Side-chain choices in a minibinder for 3-oxoadipate CoA-transferase subunit B

An exposed strand edge offers backbone hydrogen bonds, nonpolar side chains offer surface to bury, and charged groups resist losing their water. This site on 3-oxoadipate CoA-transferase subunit B has all three close together, and a 66-residue minibinder must accommodate them at once. Every structure and binding outcome here is computed rather than measured, reflecting a model's assessment of the interface.

Target sequence: MTITKKLSRTEMAQRVAADIQEGAYVNLGIGAPTLVANYLGDKEVFLHSENGLLGMGPSPAPGEEDDDLINAGKQHVTLLTGGAFFHHADSFSMMRGGHLDIAVLGAFQVSVKGDLANWHTGAEGSIPAVGGAMDLATGARQVFVMMDHLTKTGESKLVPECTYPLTGIACVSRIYTDLAVLEVTPEGLKVVEICADIDFDELQKLSGVPLIK

Starting binder sequence: RIGVYFASPDGRFRETVRADEPAEAFRQLDRVVARYRRRGGRNVAEFRRVARRHLRRFVDVAEERR

Predicted structure:
Amino acid sequence: MTITKKLSRTEMAQRVAADIQEGAYVNLGIGAPTLVANYLGDKEVFLHSENGLLGMGPSPAPGEEDDDLINAGKQHVTLLTGGAFFHHADSFSMMRGGHLDIAVLGAFQVSVKGDLANWHTGAEGSIPAVGGAMDLATGARQVFVMMDHLTKTGESKLVPECTYPLTGIACVSRIYTDLAVLEVTPEGLKVVEICADIDFDELQKLSGVPLIK
Amino acid sequence: RIGVYFASPDGRFRETVRADEPAEAFRQLDRVVARYRRRGGRNVAEFRRVARRHLRRFVDVAEERR
Repeated sequence: MTITKKLSRTEMAQRVAADIQEGAYVNLGIGAPTLVANYLGDKEVFLHSENGLLGMGPSPAPGEEDDDLINAGKQHVTLLTGGAFFHHADSFSMMRGGHLDIAVLGAFQVSVKGDLANWHTGAEGSIPAVGGAMDLATGARQVFVMMDHLTKTGESKLVPECTYPLTGIACVSRIYTDLAVLEVTPEGLKVVEICADIDFDELQKLSGVPLIK
Repeated sequence: RIGVYFASPDGRFRETVRADEPAEAFRQLDRVVARYRRRGGRNVAEFRRVARRHLRRFVDVAEERR
């Protein structure tokens, strides 16, 4: 079996952005999730950073950078009209309190029950502060995972049970991979869309866990 | 225990709301909006709408703290 068309990282970010509703409060994890900000278009989406920014705008023009305005990935940003910043403790409470509509996170593994393992300092699934990933995973109203479907060795990142330390239990709502969009339901992982030139049976085999059509 | 800064897009206008009670926080925000207007701030209606939305979220968070 040869997969000749699958989503690029940019195309995965575009697909995630398409599912973010007008008016949503969203935290984007570092790494690939940060790309989602580029594809929100004209939607009014309020990007949150755990370092205290709310209502982040696009990158500043060269020479206009403000070192006080950086996102969690340490990139310079601007503020949108009415933008705010607040103390770290209030940002942390916002993450815990269910006031974020969506958290977009990378992952090493997602289980069939929606458990999340993303405890790492790398680009995918890395969170800037100790405990921040756990608060986002358990506190956000929805968690969208953005990840490659398979590891570098060809093993599925969808698993019956996570083998890496858990970031959150039964917290994942949707999974966006280079091969598919999946929804976590009480009955299992439902295929929302196949994004590669494969069929359901092929996706099922590659995923290594039961999928629902 | 509400503490938040509101800023213009270029960051040159920055004003604080710091209050113990929600009603006082919103009164302070009204004064921030008035100062924004007086200093030539653009899109005043939009600034007010978005800033009030964010303040409402902060008020909700502060009231849920334990």

In the starting complex, the binder's first strand pairs with the target backbone at Gly83 and Phe85. Its second helix runs across target Tyr25, Phe46, Leu54, Phe86, Met94 and His99, with salt bridges to target Glu44 near one end and Asp90 near the other. Each design below makes one swap in the binder and is compared with the reference, meaning the best design so far, which is initially the starting sequence.

1. V50E is predicted to diminish binding sharply. Binder Val50, in the second helix, rests against target Gly82, and with glutamate there the model cannot place the binder reliably. Glycine has no side chain, so a neighbour can lie close against its backbone. A longer, charged residue probably fits this spot poorly and sheds water without compensation. Val50 stays.

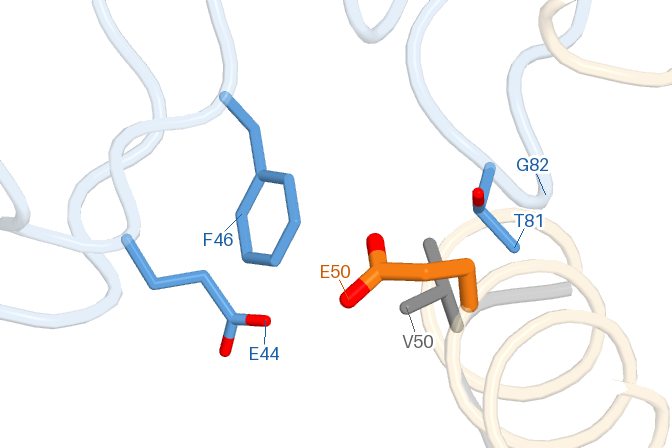
V50E is laid onto the reference pose, with the old side chain in gray, the new one in orange, and target Glu44, Phe46, Thr81 and Gly82 in blue. Dashes in these pictures mark polar contacts in a single prediction; only those that persist from model to model count as bonds in the text.

2. With R57L, the design is predicted to bind much more tightly. Binder Arg57, in the same helix, lies against target Tyr25 and His99, hydrogen bonds to the His99 backbone and forms a salt bridge with Asp101, but it also sits near the positive target Arg141. Leucine keeps the contact with both rings and adds target Met94. It gives up the polar links, and binder Arg65 loses a hydrogen bond to target Ser93. Better nonpolar burial and relief from charge repulsion plausibly outweigh these losses. This design becomes the reference.

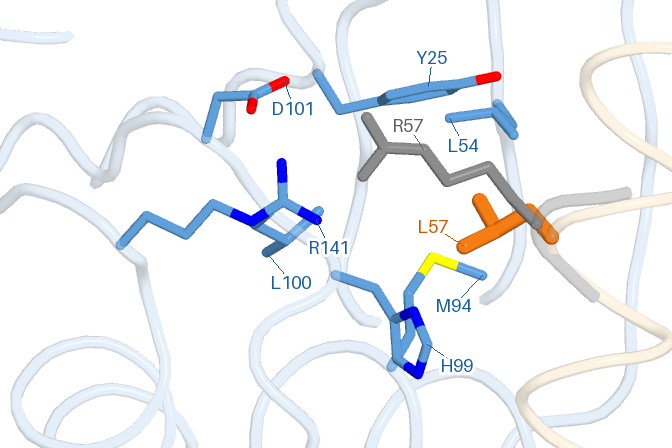
R57L is shown among target Tyr25, Leu54, Met94, His99, Leu100, Asp101 and Arg141.

3. V4P makes the design more likely to bind, by the model. Binder Val4, in the loop just before the first strand, only grazes target Ala84 and Phe85, and proline merely brushes Phe85. Elsewhere, binder Phe58 gains contact with target Ala84, while binder Arg14 loses its salt bridge to target Asp66. Direct contact at position 4 explains little, though proline restricts the backbone and may help set up the strand for pairing. Pro4 is carried forward with Leu57.

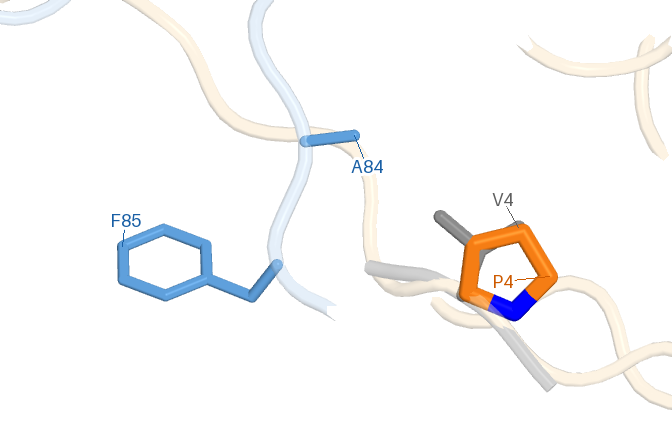
V4P appears beside target Ala84 and Phe85.

4. Y5F leaves predicted binding about the same. At this first-strand position, either ring lies against target Phe85, and the backbone hydrogen bond to that residue persists, so the tyrosine hydroxyl seems dispensable. Binder Pro9 trades contact with target Thr81 for a backbone hydrogen bond to Leu79, binder Arg14 regains target Asp66, and binder Val50 reaches target Phe46. These shifts bring no net advantage, and the reference is unchanged.

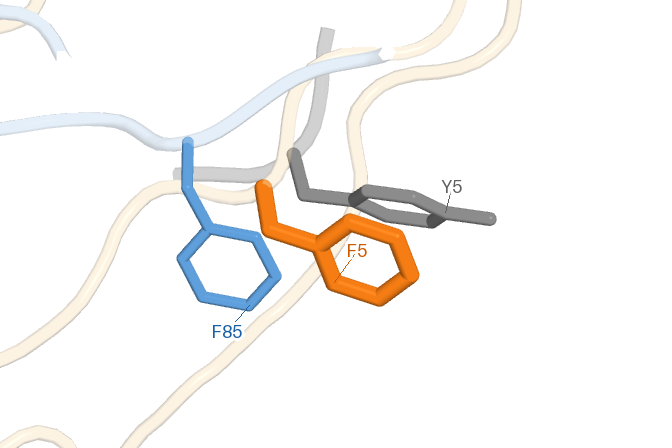
Y5F is drawn with target Phe85.

5. The E46D design is about as likely to bind as the reference, by the model. Binder Glu46, in the second helix, leans on target Thr81 and lies near the like charge of target Glu44. The shorter aspartate avoids that approach but hardly reaches Thr81. Binder Phe47 also loses Thr81, while binder Val50 and Val61 gain target Phe46 and Asp90, respectively. Reduced repulsion and altered packing may roughly cancel. The swap is not kept.

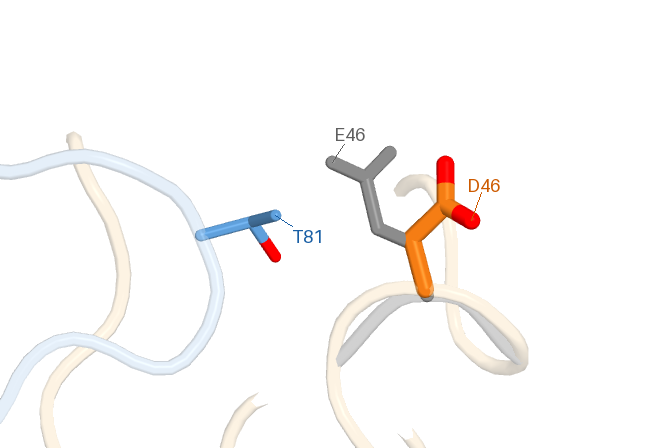
E46D is shown next to target Thr81.

6. H54N gives a design predicted to bind far more weakly. Binder His54, in the second helix, hydrogen bonds to target Tyr25 and nestles among target Tyr25, Phe46 and Leu54. Asparagine preserves the hydrogen bond and the Leu54 contact, and even adds a bond to the backbone of target Gly82, but it no longer packs against the aromatic rings. Binder Val50 gains target Phe46, and binder Phe47 loses target Thr81. Histidine's flat ring probably supplies a fit that hydrogen bonding alone cannot replace, so His54 stays.

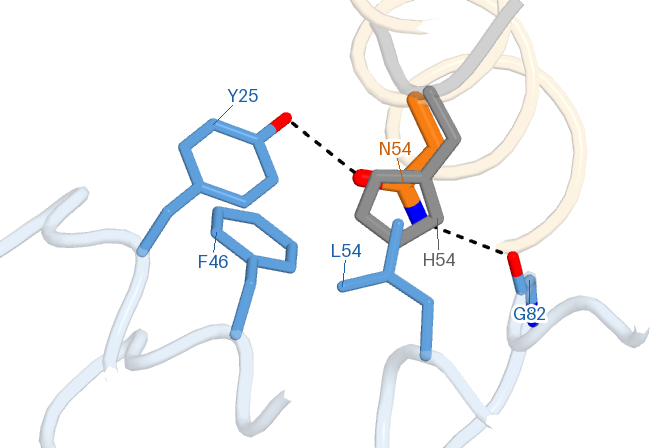
H54N is seen with target Tyr25, Phe46, Leu54 and Gly82.

7. E64D has little effect on predicted binding. Near the end of the second helix, binder Glu64 both lies against target His99 and hydrogen bonds to it. Aspartate, one methylene shorter, keeps the bond and loses the packing, which suggests that this packing contributes little. The reference retains Glu64.

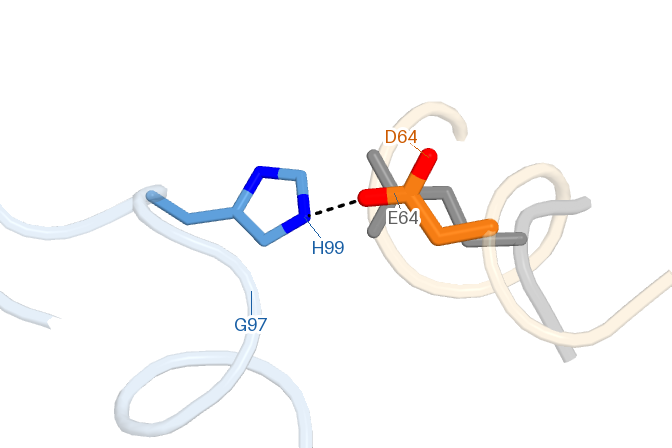
E64D is drawn near target Gly97 and His99.

8. F58W is predicted neither to boost nor to diminish binding appreciably. Binder Phe58 projects from the second helix into a nonpolar patch of target Leu54, Ala84, Phe86 and Met94. Of these, tryptophan keeps only Phe86, but it also touches target Asp90 and hydrogen bonds to it. Binder Pro4, His54 and Val61 gain target Phe86, Ala84 and Asp90, respectively. One set of interactions appears to substitute for another, and Phe58 remains.

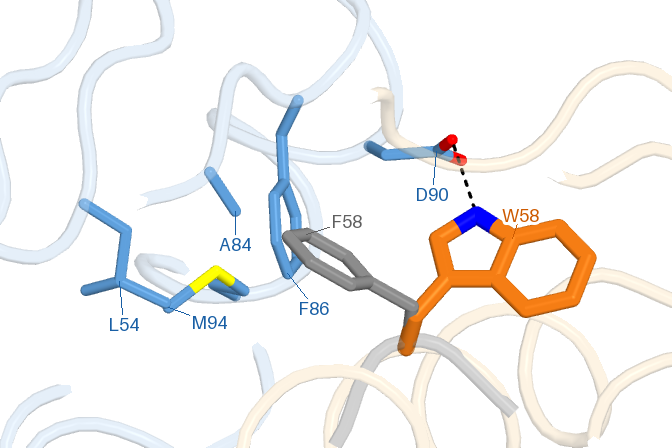
F58W is shown among target Leu54, Ala84, Phe86, Asp90 and Met94.

9. With F58I, predicted binding is again essentially level with the reference. Isoleucine holds target Leu54 and Phe86 but loses Ala84 and Met94. Meanwhile, binder Arg14 pairs with target Asp66, and binder Val50 and Arg53 gain target Phe46 and Tyr25, respectively. Since phenylalanine, tryptophan and isoleucine all reach Phe86, position 58 seems adequately served by hydrophobic bulk, with or without a ring. The swap is not carried forward.

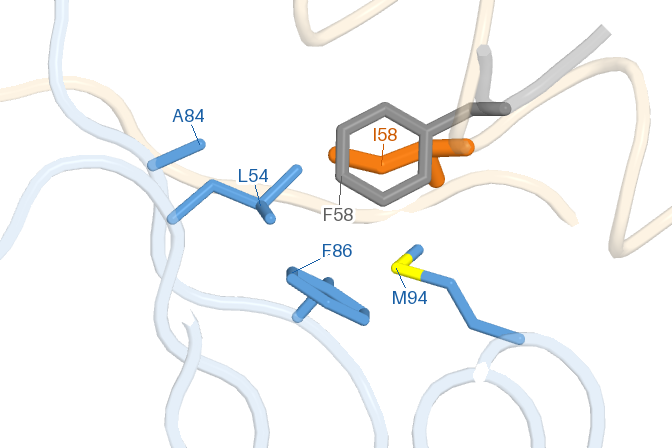
F58I appears with target Leu54, Ala84, Phe86 and Met94.

10. The L57F design is predicted to bind about as tightly as the reference. Phenylalanine keeps the contacts of binder Leu57 with target Tyr25, Met94 and His99 and extends to target Leu54 and Leu100. Binder Arg53 adds a backbone hydrogen bond to target Tyr25, and binder Val61 meets target Ser93. More contacts need not mean a better design, and leucine may already capture most of the benefit of a nonpolar residue here. Leu57 stays.

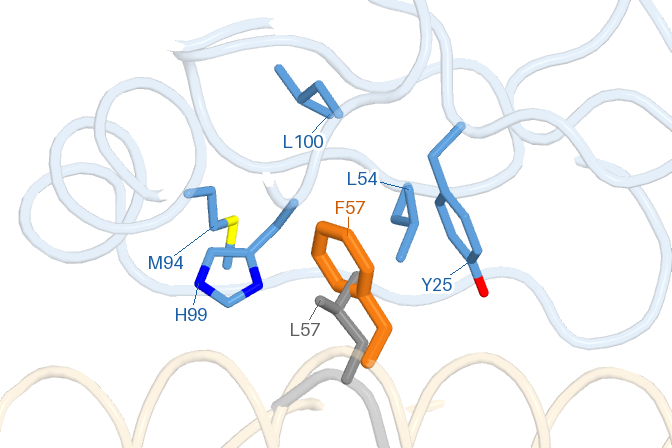
L57F is drawn among target Tyr25, Leu54, Met94, His99 and Leu100.

11. Y5E is predicted to boost binding. Glutamate keeps the strand's backbone hydrogen bond to target Phe85 but loses the packing that binder Tyr5 makes against that residue. No new interaction appears, so the contacts do not explain the gain. Together with Y5F, the result suggests that the strand can pair without an aromatic side chain at this position. Glu5 joins Pro4 and Leu57 in the reference.

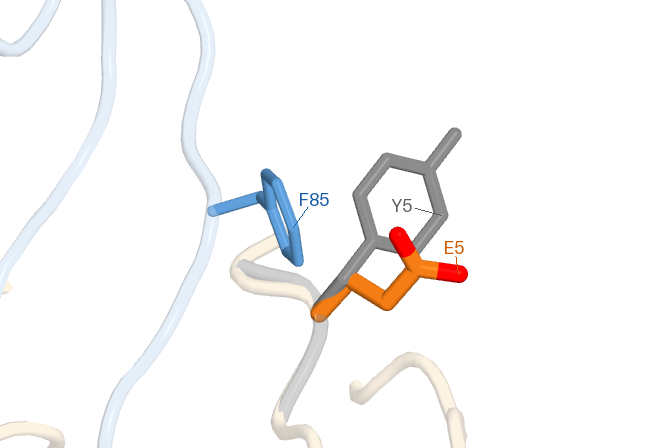
Y5E is shown beside target Phe85.

12. R49K leaves the likelihood of binding about the same, by the model. Binder Arg49, in the second helix, forms a salt bridge with target Glu44, and lysine does likewise. A positive charge on a long, flexible side chain appears sufficient, whichever group carries it. The reference keeps Arg49.

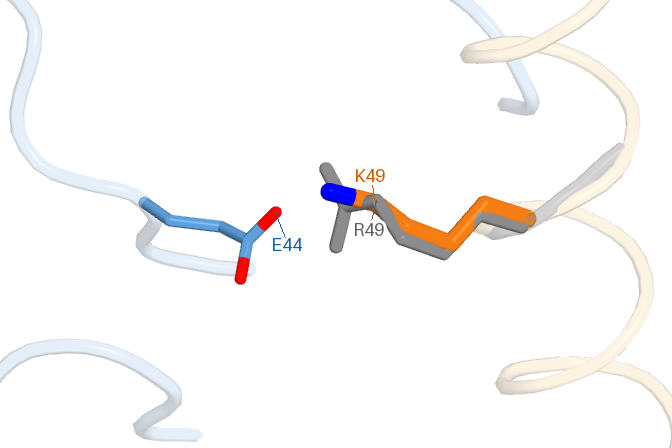
R49K is drawn with target Glu44.

13. After E64Q, predicted binding hardly moves. Glutamine preserves the hydrogen bond and packing of binder Glu64 with target His99. It also touches target Gly97 and hydrogen bonds to its backbone, while binder Phe58 loses target Ala84. Position 64 apparently does not need a negative charge, and every residue tried there bonds to His99. The swap is not adopted.

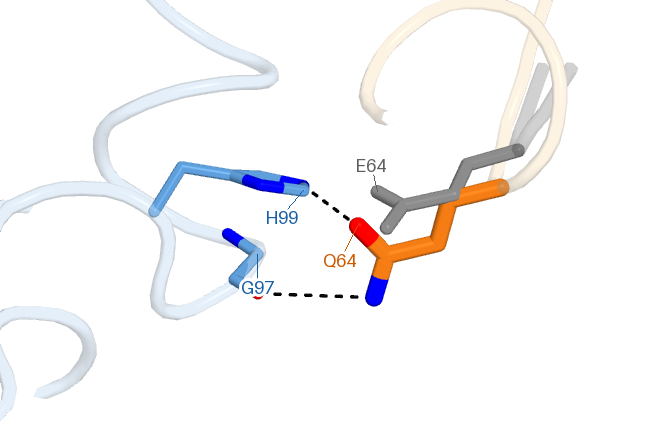
E64Q appears alongside target Gly97 and His99.

14. F6V makes the design less likely to bind, by the model. Binder Phe6 sits between the first-strand residues that pair with the target backbone, and it covers target Ala84. Valine contacts target Gly82 instead, and binder Phe47 loses target Thr81. Although valine generally suits strands, it probably fills this junction less well than the large ring. Phe6 is retained.

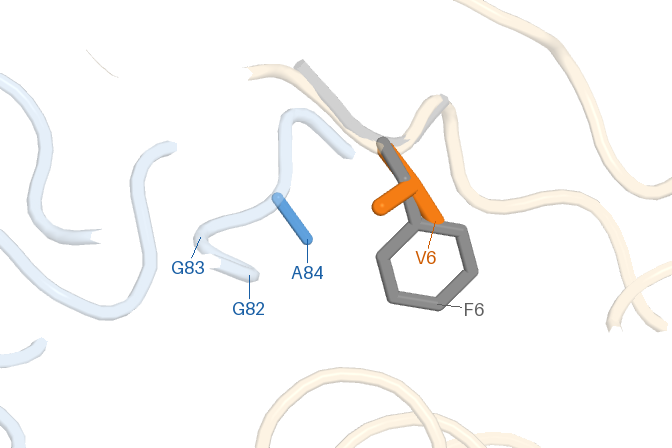
F6V is shown with target Gly82, Gly83 and Ala84.

15. R49I is predicted to diminish binding greatly. Isoleucine cannot reproduce the salt bridge from binder Arg49 to target Glu44, and the model finds no trustworthy arrangement of the complex, so new contacts cannot be assigned. Because lysine is tolerated, loss of the positive charge is a likely cause, although isoleucine's shorter, branched shape could also contribute. Arg49 stays.

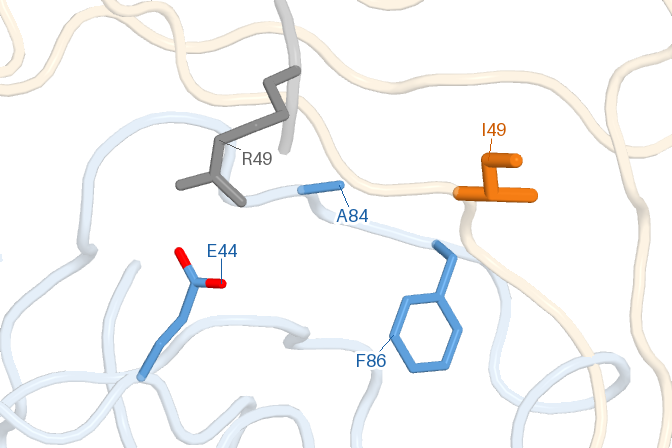
R49I is laid onto the reference pose, with target Glu44, Ala84 and Phe86 drawn.

The best design overall is design 11, which carries V4P/Y5E/R57L. It is predicted to bind much more tightly than the starting binder, and its interface is modelled with confidence.

Final binder sequence: RIGPEFASPDGRFRETVRADEPAEAFRQLDRVVARYRRRGGRNVAEFRRVARRHLRLFVDVAEERR

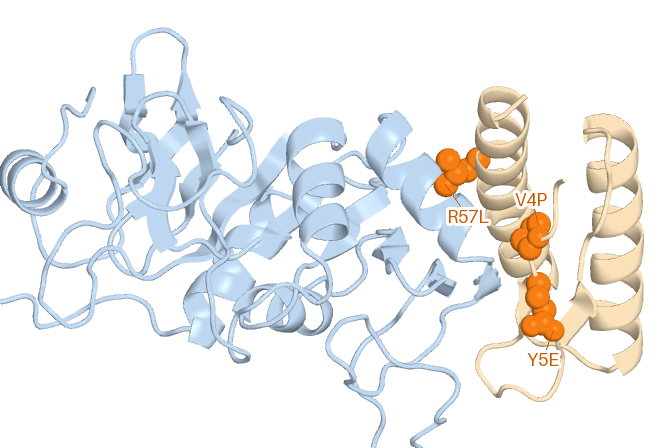
The whole final complex shows the target in pale blue and the binder in pale orange, with the V4P/Y5E/R57L side chains as orange spheres.

For this target, the predictions favor a binder that pairs a strand with the exposed edge and lays a helix over the neighbouring nonpolar surface. On the strand, the backbones of binder residues 5 and 7 bond to target Phe85 and Gly83. Proline is preferred to valine at position 4, glutamate to tyrosine at 5, and phenylalanine to valine at 6.

Along the binder helix, the predictions favor arginine or lysine at 49 facing target Glu44, a compact valine at 50 against target Gly82, and histidine at 54 to combine ring packing with a hydrogen bond to target Tyr25. Leucine or phenylalanine suits position 57. There is more freedom at 58, which accepts several bulky hydrophobic residues, at 64, which accepts several hydrogen-bond partners for target His99, and at 46, where either acidic residue serves. The choices to avoid most, by the model, are isoleucine in place of the positive charge at 49, glutamate at 50, asparagine in place of the ring at 54, and arginine at 57 near target Arg141.